# Side-chain edits at a nanobody–endonuclease interface

The target was an endonuclease with the sequence: MIVVEGKIKGKARPRVFNGHAMTPKDTVNYENWVRINYREQDGKYLDGPIKARITAYYPIMSSYSKKRIKSIKEGVEYPTKKPDGDNIAKIILDSLNGIAFKDDSQVIELTILKRYTEELERVEFELEEIRLE

The starting nanobody, numbered sequentially rather than by an antibody scheme, was: QVQLQESGGGLVQAGGSLRLSCTTSGRTSGLNILSWFRQAPGEEREFVGAIARYFGSTYYADSVKGRFTISRDNAKNTFYLQMNSLKTEDTAVYYCAARDISLIRAGEIYKYWGQGTQVTVSS

Predicted starting complex, target first:
Amino acid sequence: MIVVEGKIKGKARPRVFNGHAMTPKDTVNYENWVRINYREQDGKYLDGPIKARITAYYPIMSSYSKKRIKSIKEGVEYPTKKPDGDNIAKIILDSLNGIAFKDDSQVIELTILKRYTEELERVEFELEEIRLE
Amino acid sequence: QVQLQESGGGLVQAGGSLRLSCTTSGRTSGLNILSWFRQAPGEEREFVGAIARYFGSTYYADSVKGRFTISRDNAKNTFYLQMNSLKTEDTAVYYCAARDISLIRAGEIYKYWGQGTQVTVSS
Repeated sequence: MIVVEGKIKGKARPRVFNGHAMTPKDTVNYENWVRINYREQDGKYLDGPIKARITAYYPIMSSYSKKRIKSIKEGVEYPTKKPDGDNIAKIILDSLNGIAFKDDSQVIELTILKRYTEELERVEFELEEIRLE
Repeated sequence: QVQLQESGGGLVQAGGSLRLSCTTSGRTSGLNILSWFRQAPGEEREFVGAIARYFGSTYYADSVKGRFTISRDNAKNTFYLQMNSLKTEDTAVYYCAARDISLIRAGEIYKYWGQGTQVTVSS
């Protein structure tokens, strides 16, 4: 399992203006951070088909009402805010092209979860290579 | 088995600079990422930045990028937070933390924390 601390980021779509595609700088910086964490946490290069599980842990903000905090702690409220789950998965998997696998097309099963946490804001992910033998 | 100790906190005027130190001791060979966090009263603990202990790569929260710099001295088992252009919003208790690769694989994210050092930025 790989842990990426910090504010949860999602892949921003490049805007095309006058034929130029622009990738936001904070997206590039976060992708580098994902790669650093993959290397530092002994991430492997995977050749085969992959199952990916990604969990984004959103903080419980101090500005939330006591009723809302209670609902969250009782497990009846989920984070329904940006970044969107598909954009989170995209930035994590795009970060790992050439690092964890050749191409994220190798990911044949993807689970993305959004949860609140009383701990640190982070993204956790696991990559499982499917053995066909 | 690993101890972390912050130092260098204090009172500083807005626009000023301050350098925090975190000294690690004990069984430090497995530590792979060294991080700074901060917590203002009544707020969640906030990630400030981190350094890969051996590769030296750094990552910073957006709120401090360009103003704060993390560096390391592996021979002294110490890493630093250089804080420049300080704002009153930077007032917090600052914590250093360390990740060990074996503990991460056991599901623990940061096991080792310092006691914290107060930074107060006055206007």

Nothing was measured in the laboratory: all structures were predicted, and each effect was judged from the computed interface.

## CDR2 and the target helix

The first trial made the edit F55D in the binder's CDR2, where phenylalanine had rested against target E40. The predicted effect was positive, and the variant became the parent sequence. D55 formed a salt bridge with target R39, and binder Y54 also settled against that arginine. The new charge pair probably outweighed any repulsion from nearby E40.

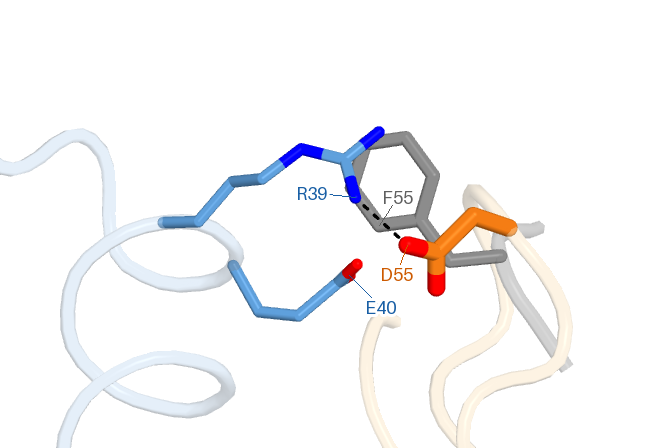
F55D beside target R39 and E40, with the old side chain in gray, the new one in orange and target residues in blue. In every panel, a dashed line is a polar contact in that particular model; some don't hold up in repeat predictions, and the text doesn't count them.

A52H enlarged a CDR2 alanine that lay against target E40. Its predicted effect was neutral, so alanine stayed. The histidine hydrogen-bonded to E40 and the binder shifted, gaining a salt bridge from its K65 to target D26 but losing, among other contacts, the bond from its N32 to the E40 backbone. Gains and losses may have cancelled.

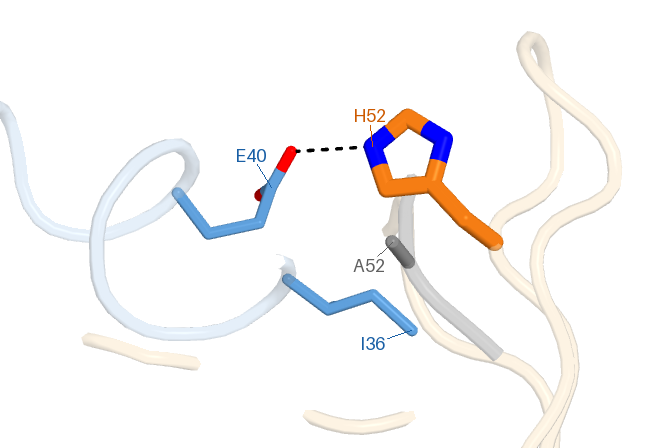
A52H with target I36 and E40.

Next, D55E lengthened the acid paired with target R39. This edit was expected to help and was carried forward. Glutamate kept both the salt bridge and the proximity to target E40, while binder F47 gained a contact with target G6 and binder Y54 left R39. These small differences did not clearly explain the gain.

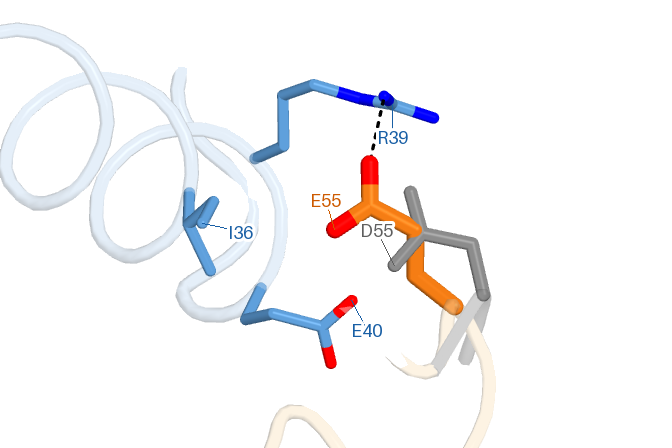
D55E with target I36, R39 and E40.

## The CDR loops along the helix face

In CDR3, I101N replaced an isoleucine that touched target Q41 and D42. The predicted effect was negative, and the edit was dropped. Asparagine stayed against Q41 and hydrogen-bonded to D42, but the bonds from binder R99 to the target V3 backbone and from binder E44 to target S62 disappeared. The new polar contact apparently did not repay those losses.

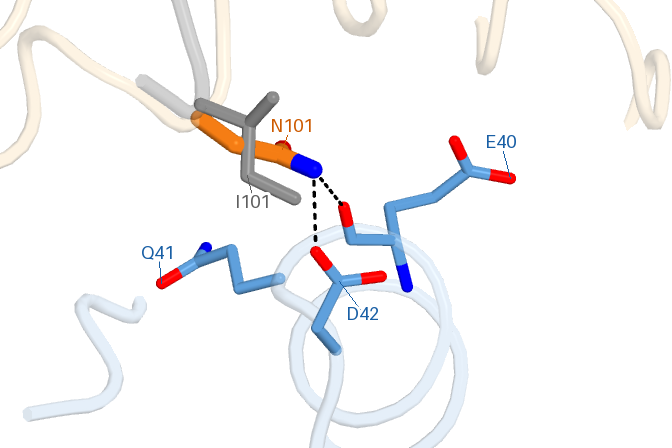
I101N with target E40, Q41 and D42.

Y59W altered the CDR2 tyrosine that nestled against target N29, Y30 and W33. It was expected to hurt severely and was not kept. The binder could no longer be placed reliably on the target, perhaps because the larger indole did not fit the space that the phenol had occupied.

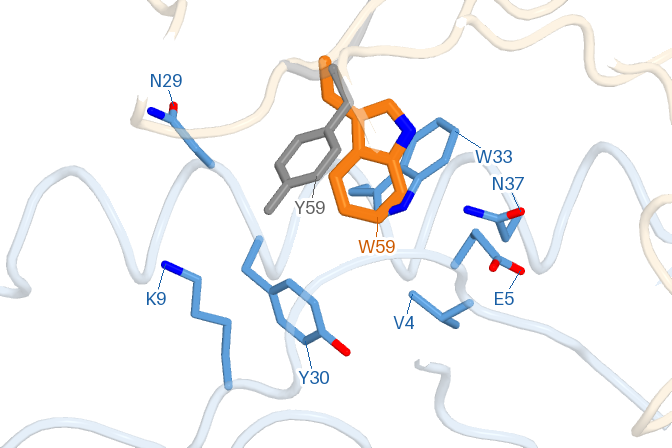
Y59W laid onto the parent pose, with target V4, E5, K9, N29, Y30, W33 and N37.

The following trial combined I33N and E55F. Binder I33, in CDR1, had lain against target W33 and E40, and binder E55 had paired with target R39. Together the edits had a strongly negative predicted effect, and neither was retained. N33 hydrogen-bonded to target N37, while F55 made only a backbone hydrogen bond with E40. Lost hydrophobic packing, the lost salt bridge or both could have been responsible.

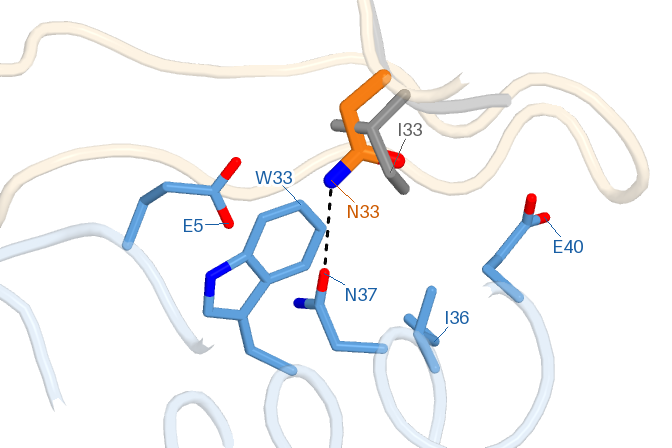
I33N with target E5, W33, I36, N37 and E40.

A106S added a hydroxyl to a CDR3 residue that had no consistent contact with the target. The predicted effect was large and negative, leaving the parent sequence unchanged. Serine found no lasting partner either, so the contacts offered no explanation, although a change in the loop's preferred shape was possible.

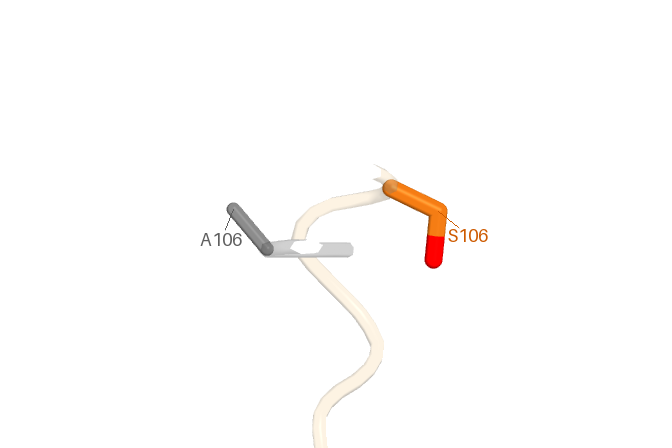
A106S, with the parent binder laid onto the new pose and no target residue near enough to draw.

With E55Y, an aromatic ring replaced the binder acid that bridged to target R39. This was expected to hurt considerably, and glutamate remained. Tyrosine lay against target R39 and E40 but had no charge to pair with the arginine. As a single edit, it suggested that packing here was a poor substitute for the salt bridge.

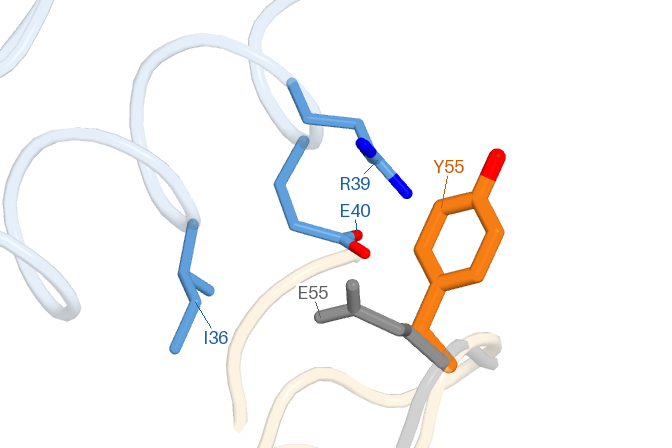
E55Y with target I36, R39 and E40.

Y59I and A106Y were then tried together, removing the ring that met target N29, Y30 and W33 and enlarging the unengaged CDR3 alanine. The pair was discarded after a strongly negative predicted effect. In a shifted pose, I59 touched target N32, R35 and I36, Y106 only grazed target L120, and binder E44 lost target M61 and S62. Losing the ring may have let the binder slide, though neither edit was tested alone.

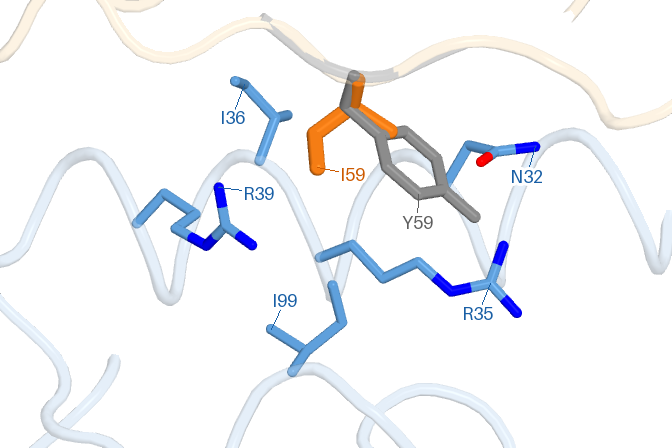
Y59I, with the parent binder laid onto the new pose, beside target N32, R35, I36, R39 and I99.

## Between the helix and the N-terminal strand

R99G removed a CDR3 arginine that hydrogen-bonded to target N37 and to the backbone of target V3. The edit was expected to hurt and was set aside. Glycine made no persistent contact, and the binder adopted a different pose. The long arginine had probably helped to orient it by reaching both helix and strand.

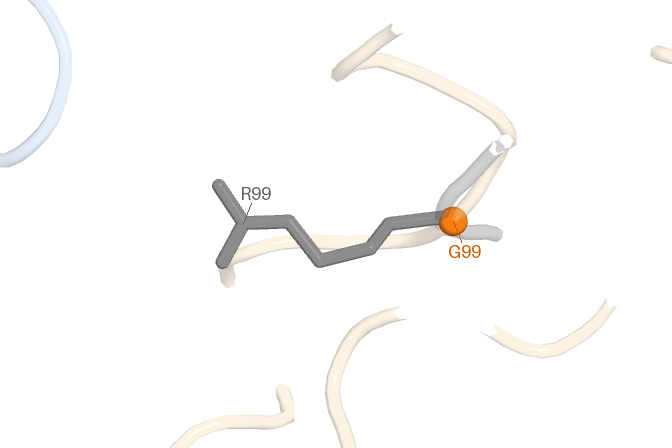
R99G, with the parent binder laid onto the new pose and no target residue within drawing range.

Further along CDR3, I104V shortened an isoleucine that rested on target Q41. Essentially no change was predicted, and the parent sequence stood. Valine touched target V3 instead, apparently exchanging one modest contact for another.

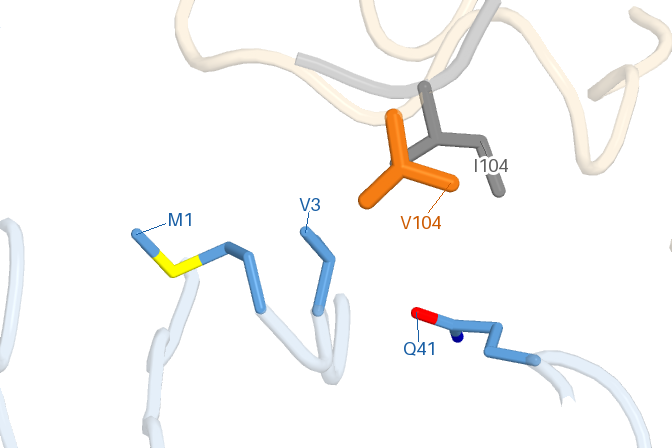
I104V with target M1, V3 and Q41.

Another trial paired A50L, at a CDR2 alanine against target W33, with R99H, at the arginine linking target V3 and N37. Their predicted effect was sharply negative, and both were rejected. No dependable arrangement of the complex emerged. Leucine may have crowded W33, or histidine may have been too short to reach the arginine's partners, but the trial could not separate these causes.

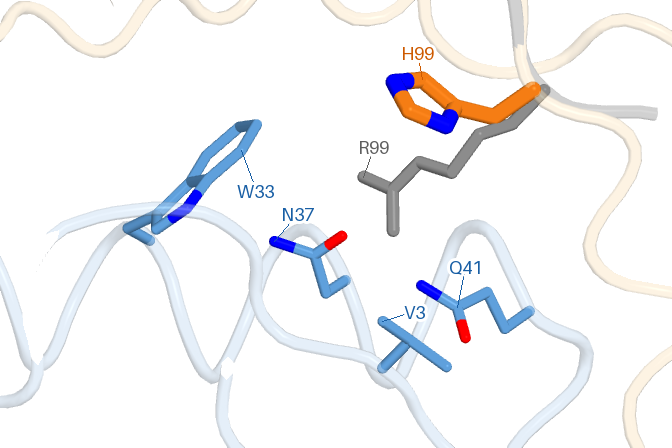
R99H laid onto the parent pose, with target V3, W33, N37 and Q41.

## The CDR2 tip and the CDR3 flank

Y54S and Y110P replaced two binder tyrosines at once. Y54 had no stable partner, whereas Y110 lay against target E5 and L120. The combination was expected to help, and both edits entered the parent sequence. S54 hydrogen-bonded to target E40. P110 made no regular contact, but its neighbour K111 formed a salt bridge with E5 and touched L120. Either the serine's bond or a rearranged CDR3 could have supplied the benefit.

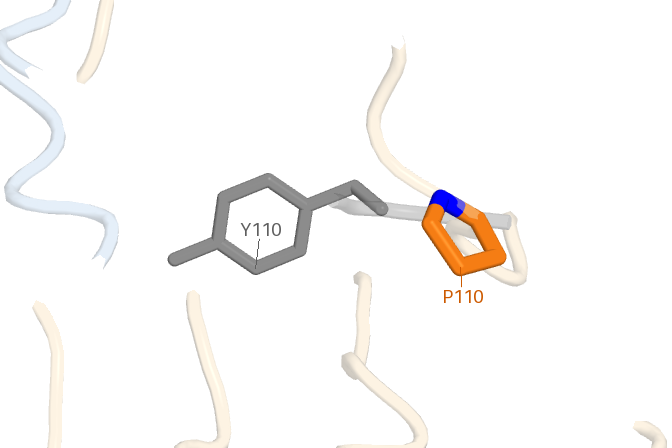
Y110P, with the parent binder laid onto the new pose and no target residue close enough to show.

In this background, E55D shortened a binder glutamate that sat near target E40 and no longer bridged to target R39. The predicted effect was positive, and aspartate was adopted. D55 restored the salt bridge while remaining near E40, although binder I104 lost contact with target M1. Because the opposite edit had been favored earlier, the better length of acid probably depended on its surroundings, possibly on residue 54.

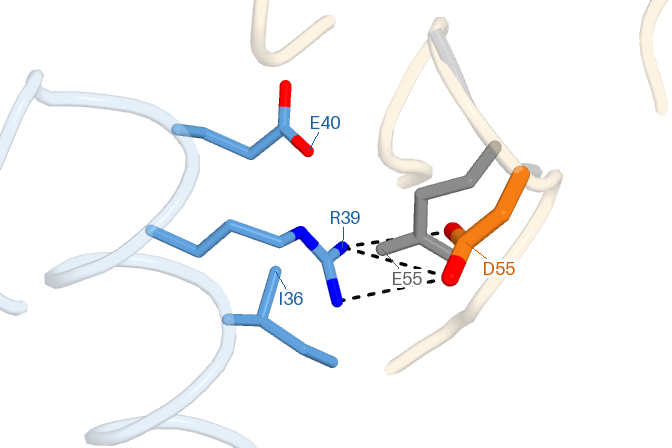
E55D with target I36, R39 and E40.

A52V put a branched side chain in place of the CDR2 alanine against target E40. It was expected to hurt greatly and was not carried forward. The prediction settled on no trustworthy pose. Since the larger histidine had been tolerated in an earlier background, size alone was an unlikely cause. Valine's branching near the backbone, or its inability to hydrogen-bond to E40, may have mattered more.

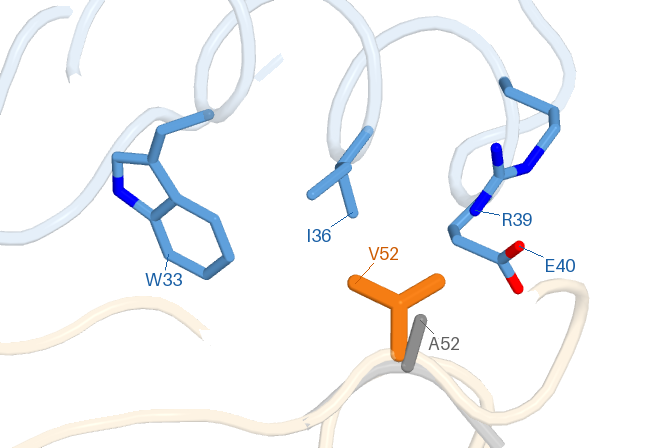
A52V laid onto the parent pose, with target W33, I36, R39 and E40.

I109F introduced a ring where a CDR3 isoleucine touched target V3. With a roughly neutral predicted effect, it was not adopted. Phenylalanine kept the V3 contact, while binder R45 left target L120 and binder R99 lost its bond to the V3 backbone. The position seemed to accept either hydrophobic side chain.

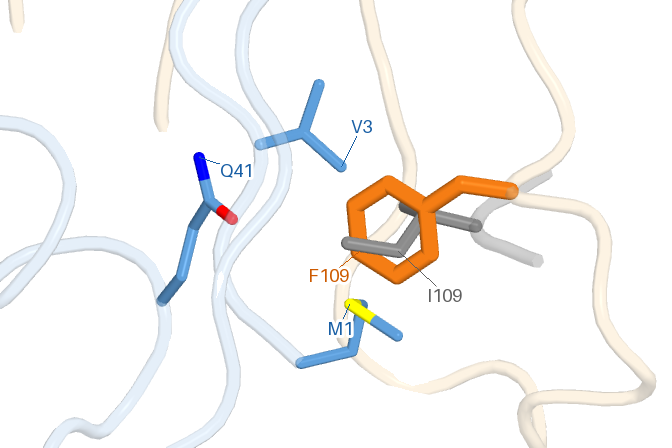
I109F with target M1, V3 and Q41.

D55I was combined with G107R, changing the binder aspartate paired with target R39 and a CDR3 glycine that brushed target M1 and E124. The predicted effect was strongly negative, and the parent sequence was kept. The binder's placement became too uncertain to assign contacts. Harm from losing the acid would fit the other variants at position 55, but replacing a flexible glycine might also have distorted CDR3.

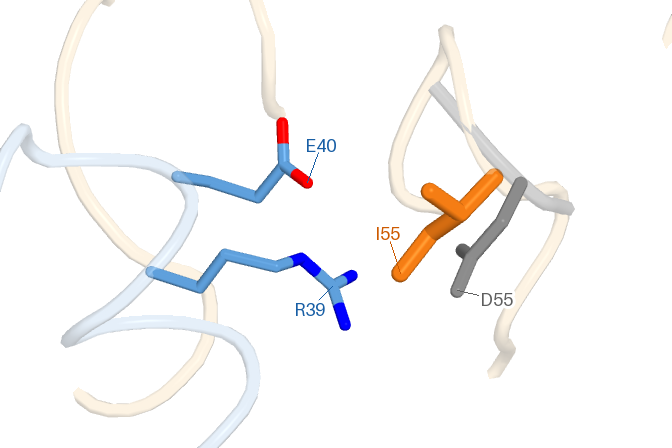
D55I laid onto the parent pose, with target R39 and E40.

## The whole interface

The best design differed from the start by Y54S, F55D and Y110P. Their combined predicted effect was strongly positive, and the interface was modelled with confidence.

Its sequence was: QVQLQESGGGLVQAGGSLRLSCTTSGRTSGLNILSWFRQAPGEEREFVGAIARSDGSTYYADSVKGRFTISRDNAKNTFYLQMNSLKTEDTAVYYCAARDISLIRAGEIPKYWGQGTQVTVSS

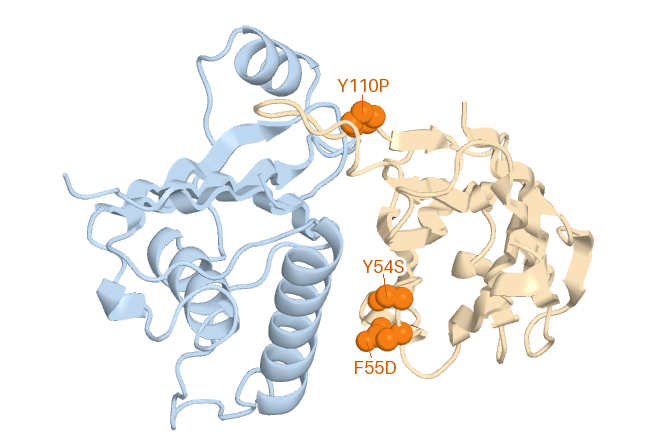
The final complex, with the target in pale blue, the binder in pale orange and side chains that differ from the start as orange spheres.

Along the target helix, the predictions favored an acid at binder position 55 to pair with target R39, preferably aspartate once S54 and P110 were present. Small, polar S54 reached target E40, although its contribution was never isolated. Target W33 was covered by binder I33, F47, A50 and Y59, with tyrosine preferred over tryptophan at 59. In CDR3, the predictions favored arginine at 99, which in the final model linked target V3, E5 and N37, and a hydrophobic isoleucine at 101 against target Q41. Positions 104 and 109 each tolerated another hydrophobic residue.

The framework completed the modelled interface, with binder F37, R45 and W113 around target L120, binder G42 and E44 at target S62, and binder D62 paired with target K9. None of these positions was edited, so their importance remained untested.

The predictions argued against aromatic residues at binder position 55, valine at 52, removal of the arginine at 99 and asparagine at 101. They also disfavored serine at 106, so a position without target contacts could not be assumed safe to change.